Engineer: Which surface of this DUF192 domain-containing protein from Sporomusaceae does the minibinder cover?

Target: MQLRNLSRSNQVLVEELQVADTVWKRLRGLLGRKQLGENEGMVIVPSNAVHTIGMAFALDLLFLGCDGTILKVEPDVRPWRMRFCWKAHAVVELPAGSLQHLSCQVGEQVAWN

Starting binder: SILKAIAIAAKIQQEIDELKEKEEEEEEDVDEDGVDDMLDSLKEMSEEDVAVVIILLQLNIYNN

The predicted pose of the binder on its target:
Amino acid sequence: MQLRNLSRSNQVLVEELQVADTVWKRLRGLLGRKQLGENEGMVIVPSNAVHTIGMAFALDLLFLGCDGTILKVEPDVRPWRMRFCWKAHAVVELPAGSLQHLSCQVGEQVAWN
Amino acid sequence: SILKAIAIAAKIQQEIDELKEKEEEEEEDVDEDGVDDMLDSLKEMSEEDVAVVIILLQLNIYNN
């Protein structure tokens, strides 16, 4: 699946988006991975929080509302952390550094398919 | 030990609950330093105890 920025002419943000939409997929998340490829990402849904406990690499995070609006961005979240956005309905996990390259801001709308 | 892991998870959960209350009242940046410090302390625990902490925290996060 792909993640696209609807506010920027459907620009592709993530070419290979994994969707964790079951209890087991959300529990596993990216645990056990050594890295994310630069074209990879994961969306955790439904969720308003994420942890990086026991991970081997850092992430950039997007917190999304129920309509895909970016509510909060968290760059460079290192392992052994938790981050929250209580109004969020989904969290996108990206390779650390992605937010420096990608055009997306709080208030813009994203979607995946 | 599992009892130690349960106690630590409860302390972390209490701190998380306090952050949620502050965010609801202030609607501004949440200071995660207290949670971050507790999570740093988990690095000294066994993998088994850390797994118990993660499971308990995830159950409380999603079970709302």
């Amino acid at each position: 699946m792909q993640l696209r920025n609807l506010s920027r002419s459907n620009q592709v943000l993530v070419e290979e988006l994994q969707v964790a939409d079951t209890v087991w997929k959300r529990l596993r998340g990216l645990l056990g991975r050594k890295q994310l490829g630069e074209n990879e990402g994961m969306v955790i849904v439904p969720s308003n929080a994420v942890h990086t406990i026991g991970m081997a690499f850092a992430l950039d995070l997007l917190f999304l509302g129920c309509d895909g609006t970016i509510l909060k961005v968290e760059p460079d979240v290192r392992p052994w952390r938790m981050r929250f956005c209580w109004k969020a309905h989904a969290v996108v996990e990206l390779p650390a550094g992605s937010l420096q390259h990608l055009s997306c801001q709080v208030g813009e709308q994203v979607a995946w398919n | 030990s599992i009892l130690k892991a349960i106690a630590i998870a409860a302390k972390i959960q209490q701190e998380i609950d306090e952050l949620k209350e502050k965010e609801e009242e202030e609607e501004e940046d949440v200071d995660e330093d207290g949670v971050d410090d507790m999570l740093d302390s988990l690095k000294e625990m066994s993998e088994e105890d850390v797994a118990v902490v993660i499971i308990l925290l995830q159950l409380n996060i999603y079970n709302n």

Analyst: Mainly strands and loops, where the target's hydrophobic Ile53, Trp80, Met82, Phe84 and Trp86 lie beside its positively charged Arg81 and Arg83. All structures here are computed models, and the outcomes are predictions drawn from them, not measurements.

Engineer: The first trial mutates the binder with E32D and D36S. Glu32 forms a salt bridge with target Lys72, and Asp36 with both arginines. What happens?

Analyst: The modelled interface holds about level, so the starting design remains the current lead. Asp32 pairs with target Arg83, perhaps offsetting the bridges that Ser36 cannot make.

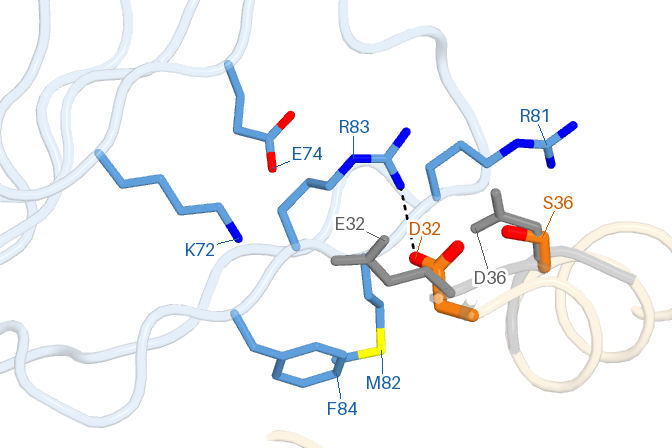
E32D and D36S near target Lys72, Arg81 and Arg83, with old side chains gray, new ones orange and target residues blue. Throughout, dashed lines are the polar contacts of just the one model drawn; the discussion ignores those that don't recur across predictions.

Engineer: What about L42A and Q58E? Leu42 rests on target Trp80, and Gln58 on target Leu27 and His51.

Analyst: There is little change, and neither is kept. Glu58 hydrogen-bonds to His51 while Ala42 only grazes Trp80, so gain and loss may cancel.

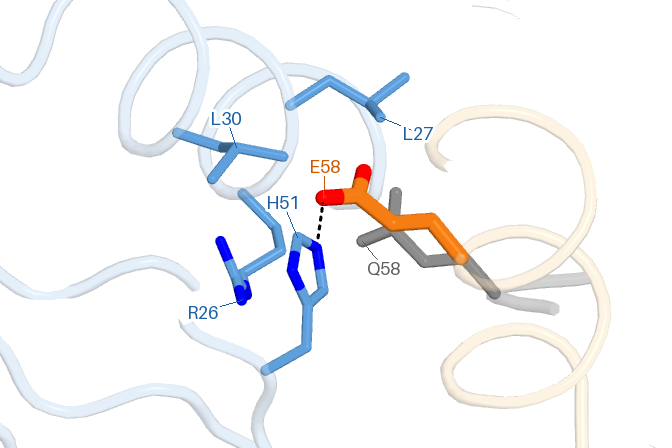
Q58E beside target Leu27 and His51.

Engineer: K20R changes a lysine lying against target Trp86, and E32Y replaces the glutamate near target Lys72 and Glu74.

Analyst: The modelled interface improves, making this the current lead. Arg20 stays on Trp86, while Tyr32 lies against target Arg83 and Phe84 and hydrogen-bonds to the latter's backbone. That bond may help, though neither mutation is isolated.

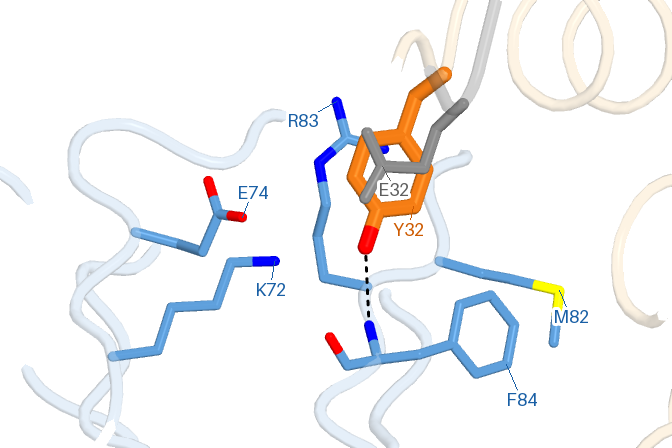
E32Y near target Glu74, Arg83 and Phe84.

Engineer: And L19W with R20I? Leu19 skims target Trp86, which Arg20 contacts.

Analyst: The modelled interface deteriorates. Both new side chains reach target Phe84, but binder Ile61 loses it, possibly through crowding.

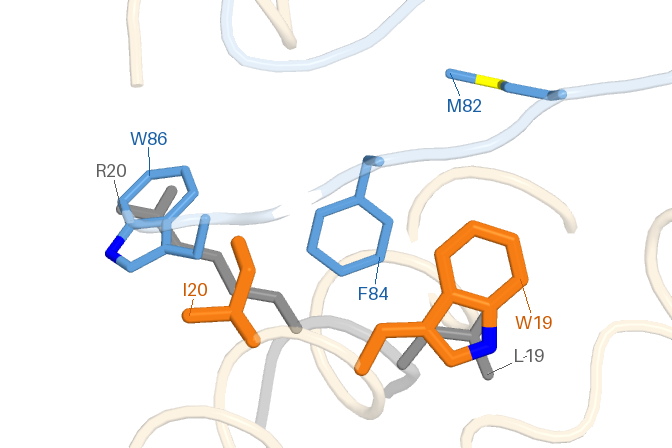
L19W and R20I by target Phe84 and Trp86.

Engineer: Next come Q13N, D36E, L39G and I54V. Gln13 has no stable contact, Asp36 bridges the target arginines, Leu39 nestles among target Ile53, Trp80, Arg81 and Met82, and Ile54 meets target His51 and Ile53.

Analyst: The modelled interface deteriorates sharply, with no reliable placement of the binder. Glycine removes a central hydrophobic side chain and tends to loosen helices, making L39G a plausible cause.

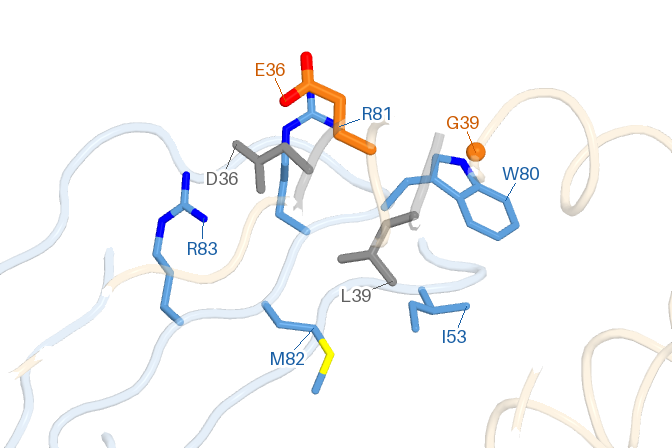
D36E and L39G near target Ile53, Trp80 and Arg81.

Engineer: How do E23I and Y32D fare? Glu23 hydrogen-bonds to the target backbone at Trp86, as Tyr32 does at Phe84.

Analyst: Together they make the modelled interface deteriorate. Ile23 still touches Trp86, but Asp32 has no lasting partner. Losing the tyrosine's contacts probably matters.

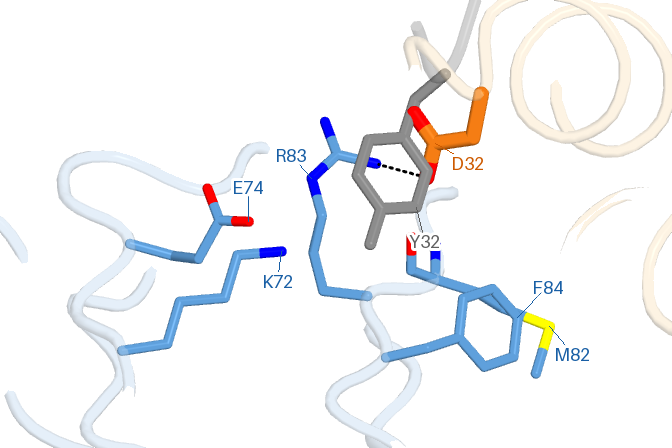
Y32D beside target Arg83 and Phe84.

Engineer: Take Y32W, D40F, K43W and Q58Y. Tyr32 bonds to target Phe84, Asp40 pairs with target Arg81, Lys43 lies along target Trp80, and Gln58 bonds to target His51.

Analyst: A large deterioration follows, and the model finds no dependable binding arrangement. These bulky aromatics may be hard to fit where polar residues sat.

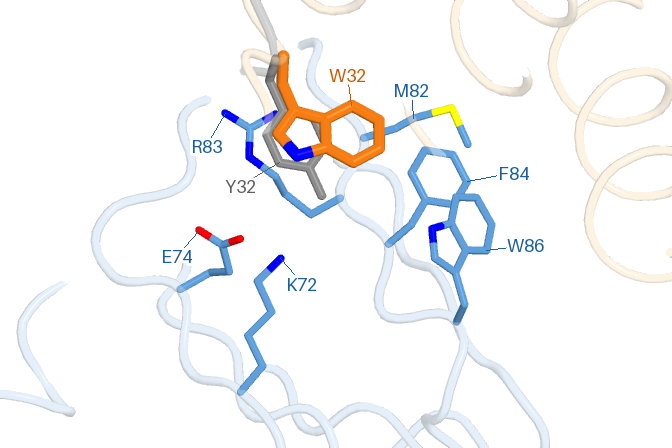
Y32W near target Arg83, Phe84 and Trp86.

Engineer: What of R20Y, D36Y, D40W and I61A? Arg20 touches target Trp86, both aspartates pair with target Arg81, and Ile61 covers target Ala49 and Phe84.

Analyst: The modelled interface deteriorates. Tyr20 keeps Trp86, Tyr36 and Trp40 reach target Trp80, and Ala61's backbone bonds to target Asn48. These apparently fail to repay the lost aspartate bridges and isoleucine packing.

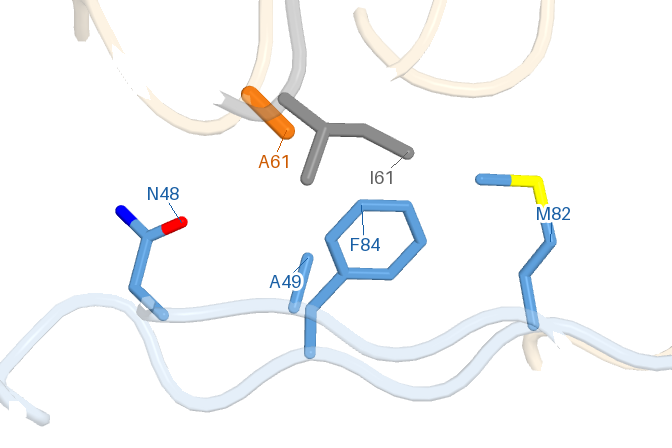
I61A near target Asn48, Ala49 and Phe84.

Engineer: Now Q58E with N64Q. Gln58 touches target Leu27 and bonds to target His51, while Asn64 has no regular partner.

Analyst: Here the modelled interface improves, and both join the current lead. Glu58 keeps those contacts, and Gln64 hydrogen-bonds to target Asn48. Glutamine's extra reach may contribute, but the pair is not separated.

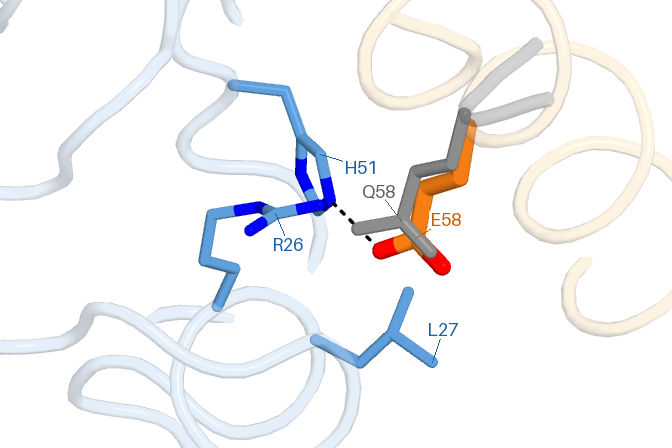
Q58E with target Arg26, Leu27 and His51.

Engineer: What follows from R20E, Y32L, L39D and Y62R? Arg20 meets target Trp86, Tyr32 bonds to target Phe84, Leu39 sits among target Ile53, Trp80 and Met82, and Tyr62 covers target Arg26 and Leu27.

Analyst: The modelled interface deteriorates greatly, leaving the binder's position uncertain. Asp39 would put a charge in a hydrophobic patch, and Leu32 cannot make the tyrosine's bond. Either could contribute.

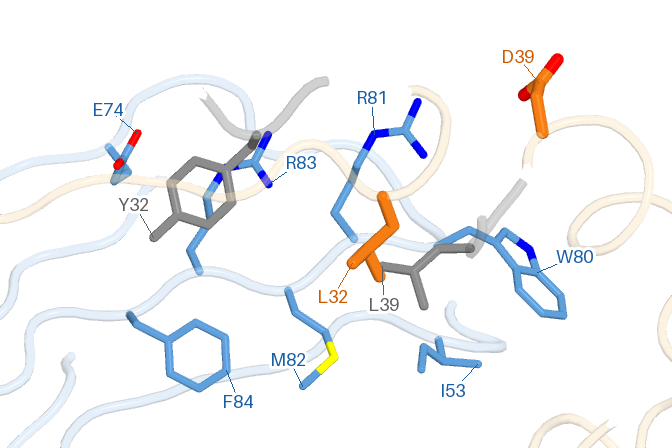
Y32L and L39D laid onto the earlier design's pose, near target Ile53, Trp80, Met82 and Phe84.

Engineer: And E27D with L42F? Binder Glu27 sits in a loop without a lasting target partner, and Leu42 leans on target Trp80.

Analyst: This trial sees the modelled interface deteriorate. Asp27 stays unengaged, Phe42 hardly meets Trp80, and binder Leu57 and Ile61 lose target Met82. The rigid ring may fit poorly.

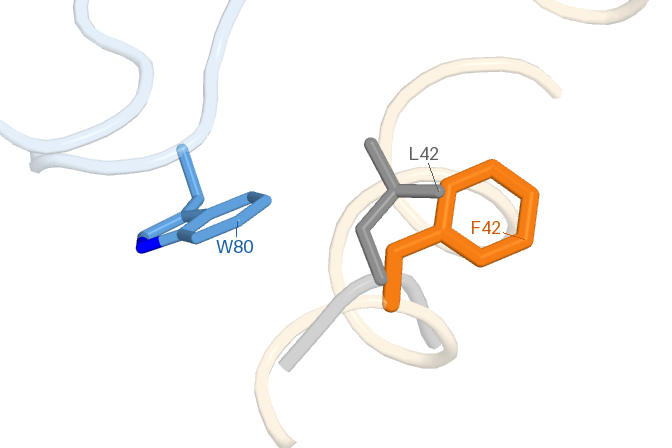
L42F beside target Trp80.

Engineer: V30L and V35L lengthen two valines, neither of which regularly meets the target. What results?

Analyst: The modelled interface improves, and the current lead takes both. Leu30 just brushes target Lys72 and Trp86, and Leu35 target Met82 and Phe84. Binder Glu23 gains a salt bridge to Lys72 and a bond to Trp86's backbone, so the benefit may be indirect.

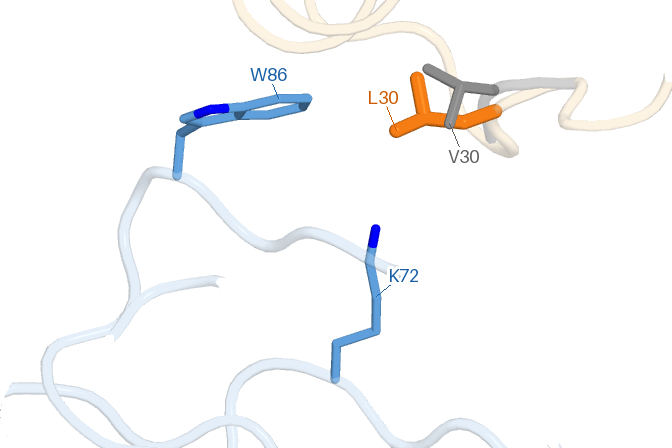
V30L near target Lys72 and Trp86.

Engineer: Consider I16L, Y32R, D36F and K43E. Ile16 rests on target Met82 and Phe84, Tyr32 bonds to that phenylalanine's backbone, Asp36 bridges the target arginines, and Lys43 flanks target Trp80.

Analyst: The deterioration is severe, and no trustworthy modelled interface emerges. Adding a positive charge and removing a negative one beside target Arg83 is a likely problem.

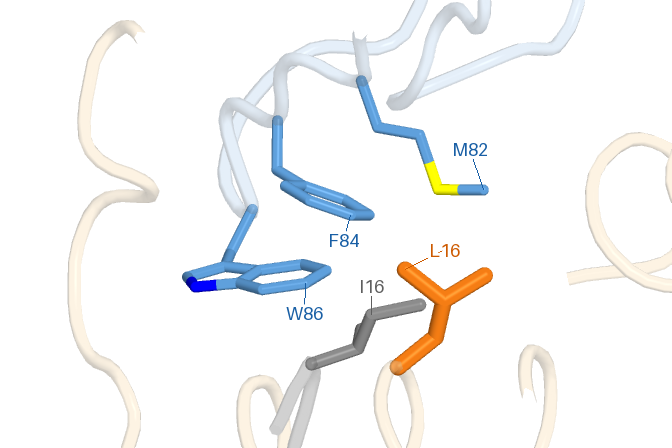
I16L by target Met82, Phe84 and Trp86.

Engineer: How about R20M and E58I? Arg20 lies on target Trp86, and Glu58 hydrogen-bonds to target His51.

Analyst: With these the modelled interface deteriorates markedly. Met20 contacts target Phe84 and Trp86, and Ile58 target Leu27 and His51. The added packing seemingly cannot replace the lost polar groups, including the bond to His51.

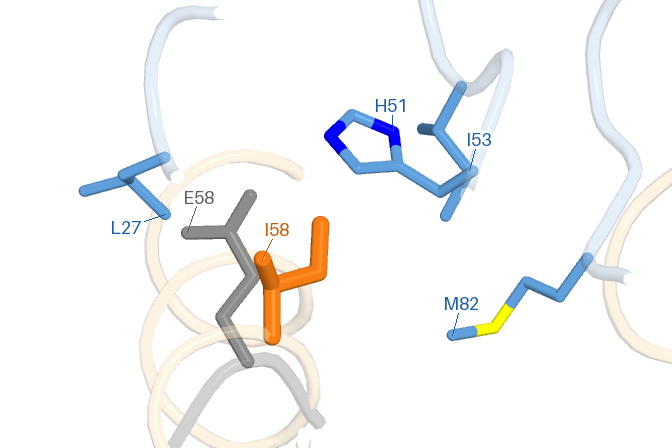
E58I near target Leu27, His51 and Ile53.

Engineer: And Y32F with L42F? Tyr32 touches target Arg83 and bonds to the target backbone at Phe84, while Leu42 meets target Trp80.

Analyst: The modelled interface deteriorates steeply. Phe32 keeps Arg83 but loses the bond, and Phe42 only skims Trp80. The earlier trial containing L42F costs less, suggesting that the tyrosine's hydroxyl matters.

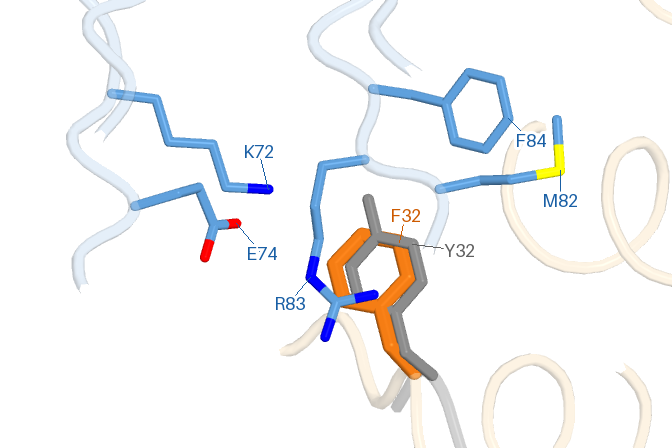
Y32F beside target Arg83 and Phe84.

Engineer: What do E23A and I54A do? Glu23 pairs with target Lys72 and bonds to the target backbone at Trp86, and Ile54 rests against target Ile53.

Analyst: They leave the modelled interface roughly unchanged, and the current lead stands. Ala23 still touches Trp86, while Ala54 scarcely reaches Ile53. Binder Leu42 and Leu57 gain target Ile53 and Met82 respectively, perhaps compensating.

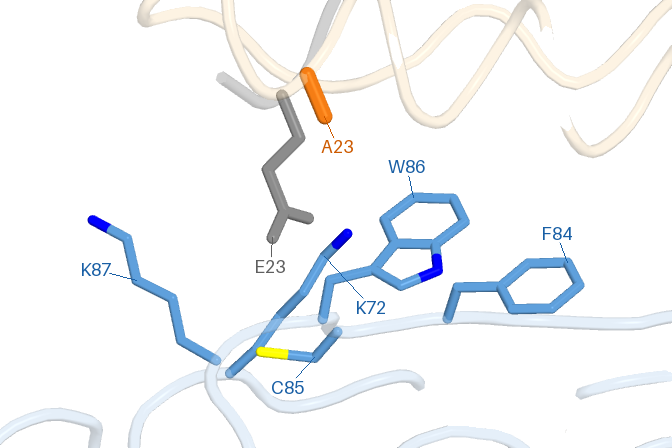
E23A near target Lys72 and Trp86.

Engineer: Take G34A, K43R, I54V and I55V. Lys43 lies along target Trp80 and Ile54 on target Ile53, while Gly34 and Ile55 lack stable target contacts.

Analyst: The modelled interface improves, and all four enter the current lead. Arg43 keeps Trp80 and hydrogen-bonds to the backbone of target Pro79, despite nearing target Arg81's like charge. Val54 retains Ile53, and Ala34 and Val55 stay unengaged. The new bond and alanine's preference for helices may both help, but neither is isolated.

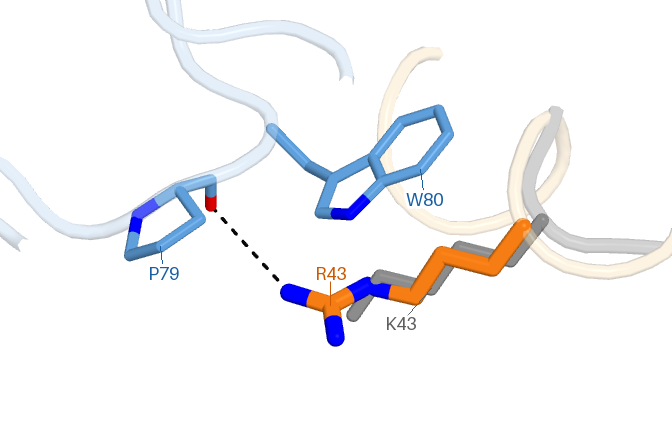
K43R with target Pro79 and Trp80.

Engineer: Which design is best overall?

Analyst: That one, carrying K20R, V30L, E32Y, G34A, V35L, K43R, I54V, I55V, Q58E and N64Q. Its interface is modelled with confidence and improves greatly on the start.

Final binder: SILKAIAIAAKIQQEIDELREKEEEEEEDLDYDALDDMLDSLREMSEEDVAVVVVLLELNIYNQ

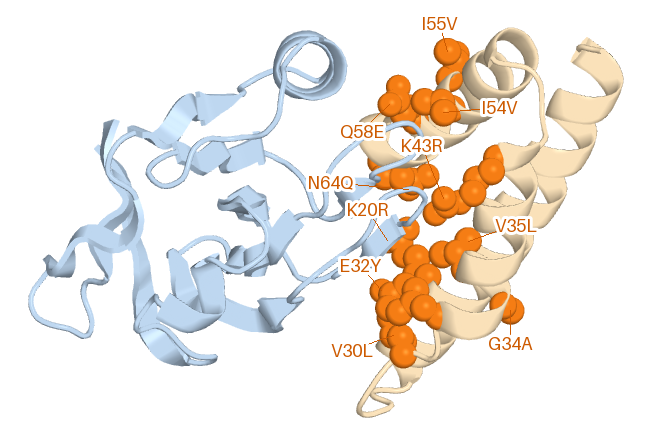
The whole final complex, with the target pale blue, the binder pale orange and side chains that differ from the start as orange spheres.

Engineer: So what does this target want from a binder?

Analyst: The predictions favor aliphatic side chains at binder positions 16, 39, 42 and 61, covering target Ile53, Trp80, Met82 and Phe84. Around them they favor polar partners: Asp36 and Asp40 for the target arginines, Tyr32 and Arg43 for its backbone, Arg20 along its Trp86, and a hydrogen-bonding residue at 58 for its His51. Positions 23 and 54 appear more tolerant. Since the mutations come in groups, these preferences are inferences. The predictions disfavor glycine or a charge at 39, phenylalanine at 42, replacing Tyr32, and trading the polar rim for bulky hydrophobic side chains.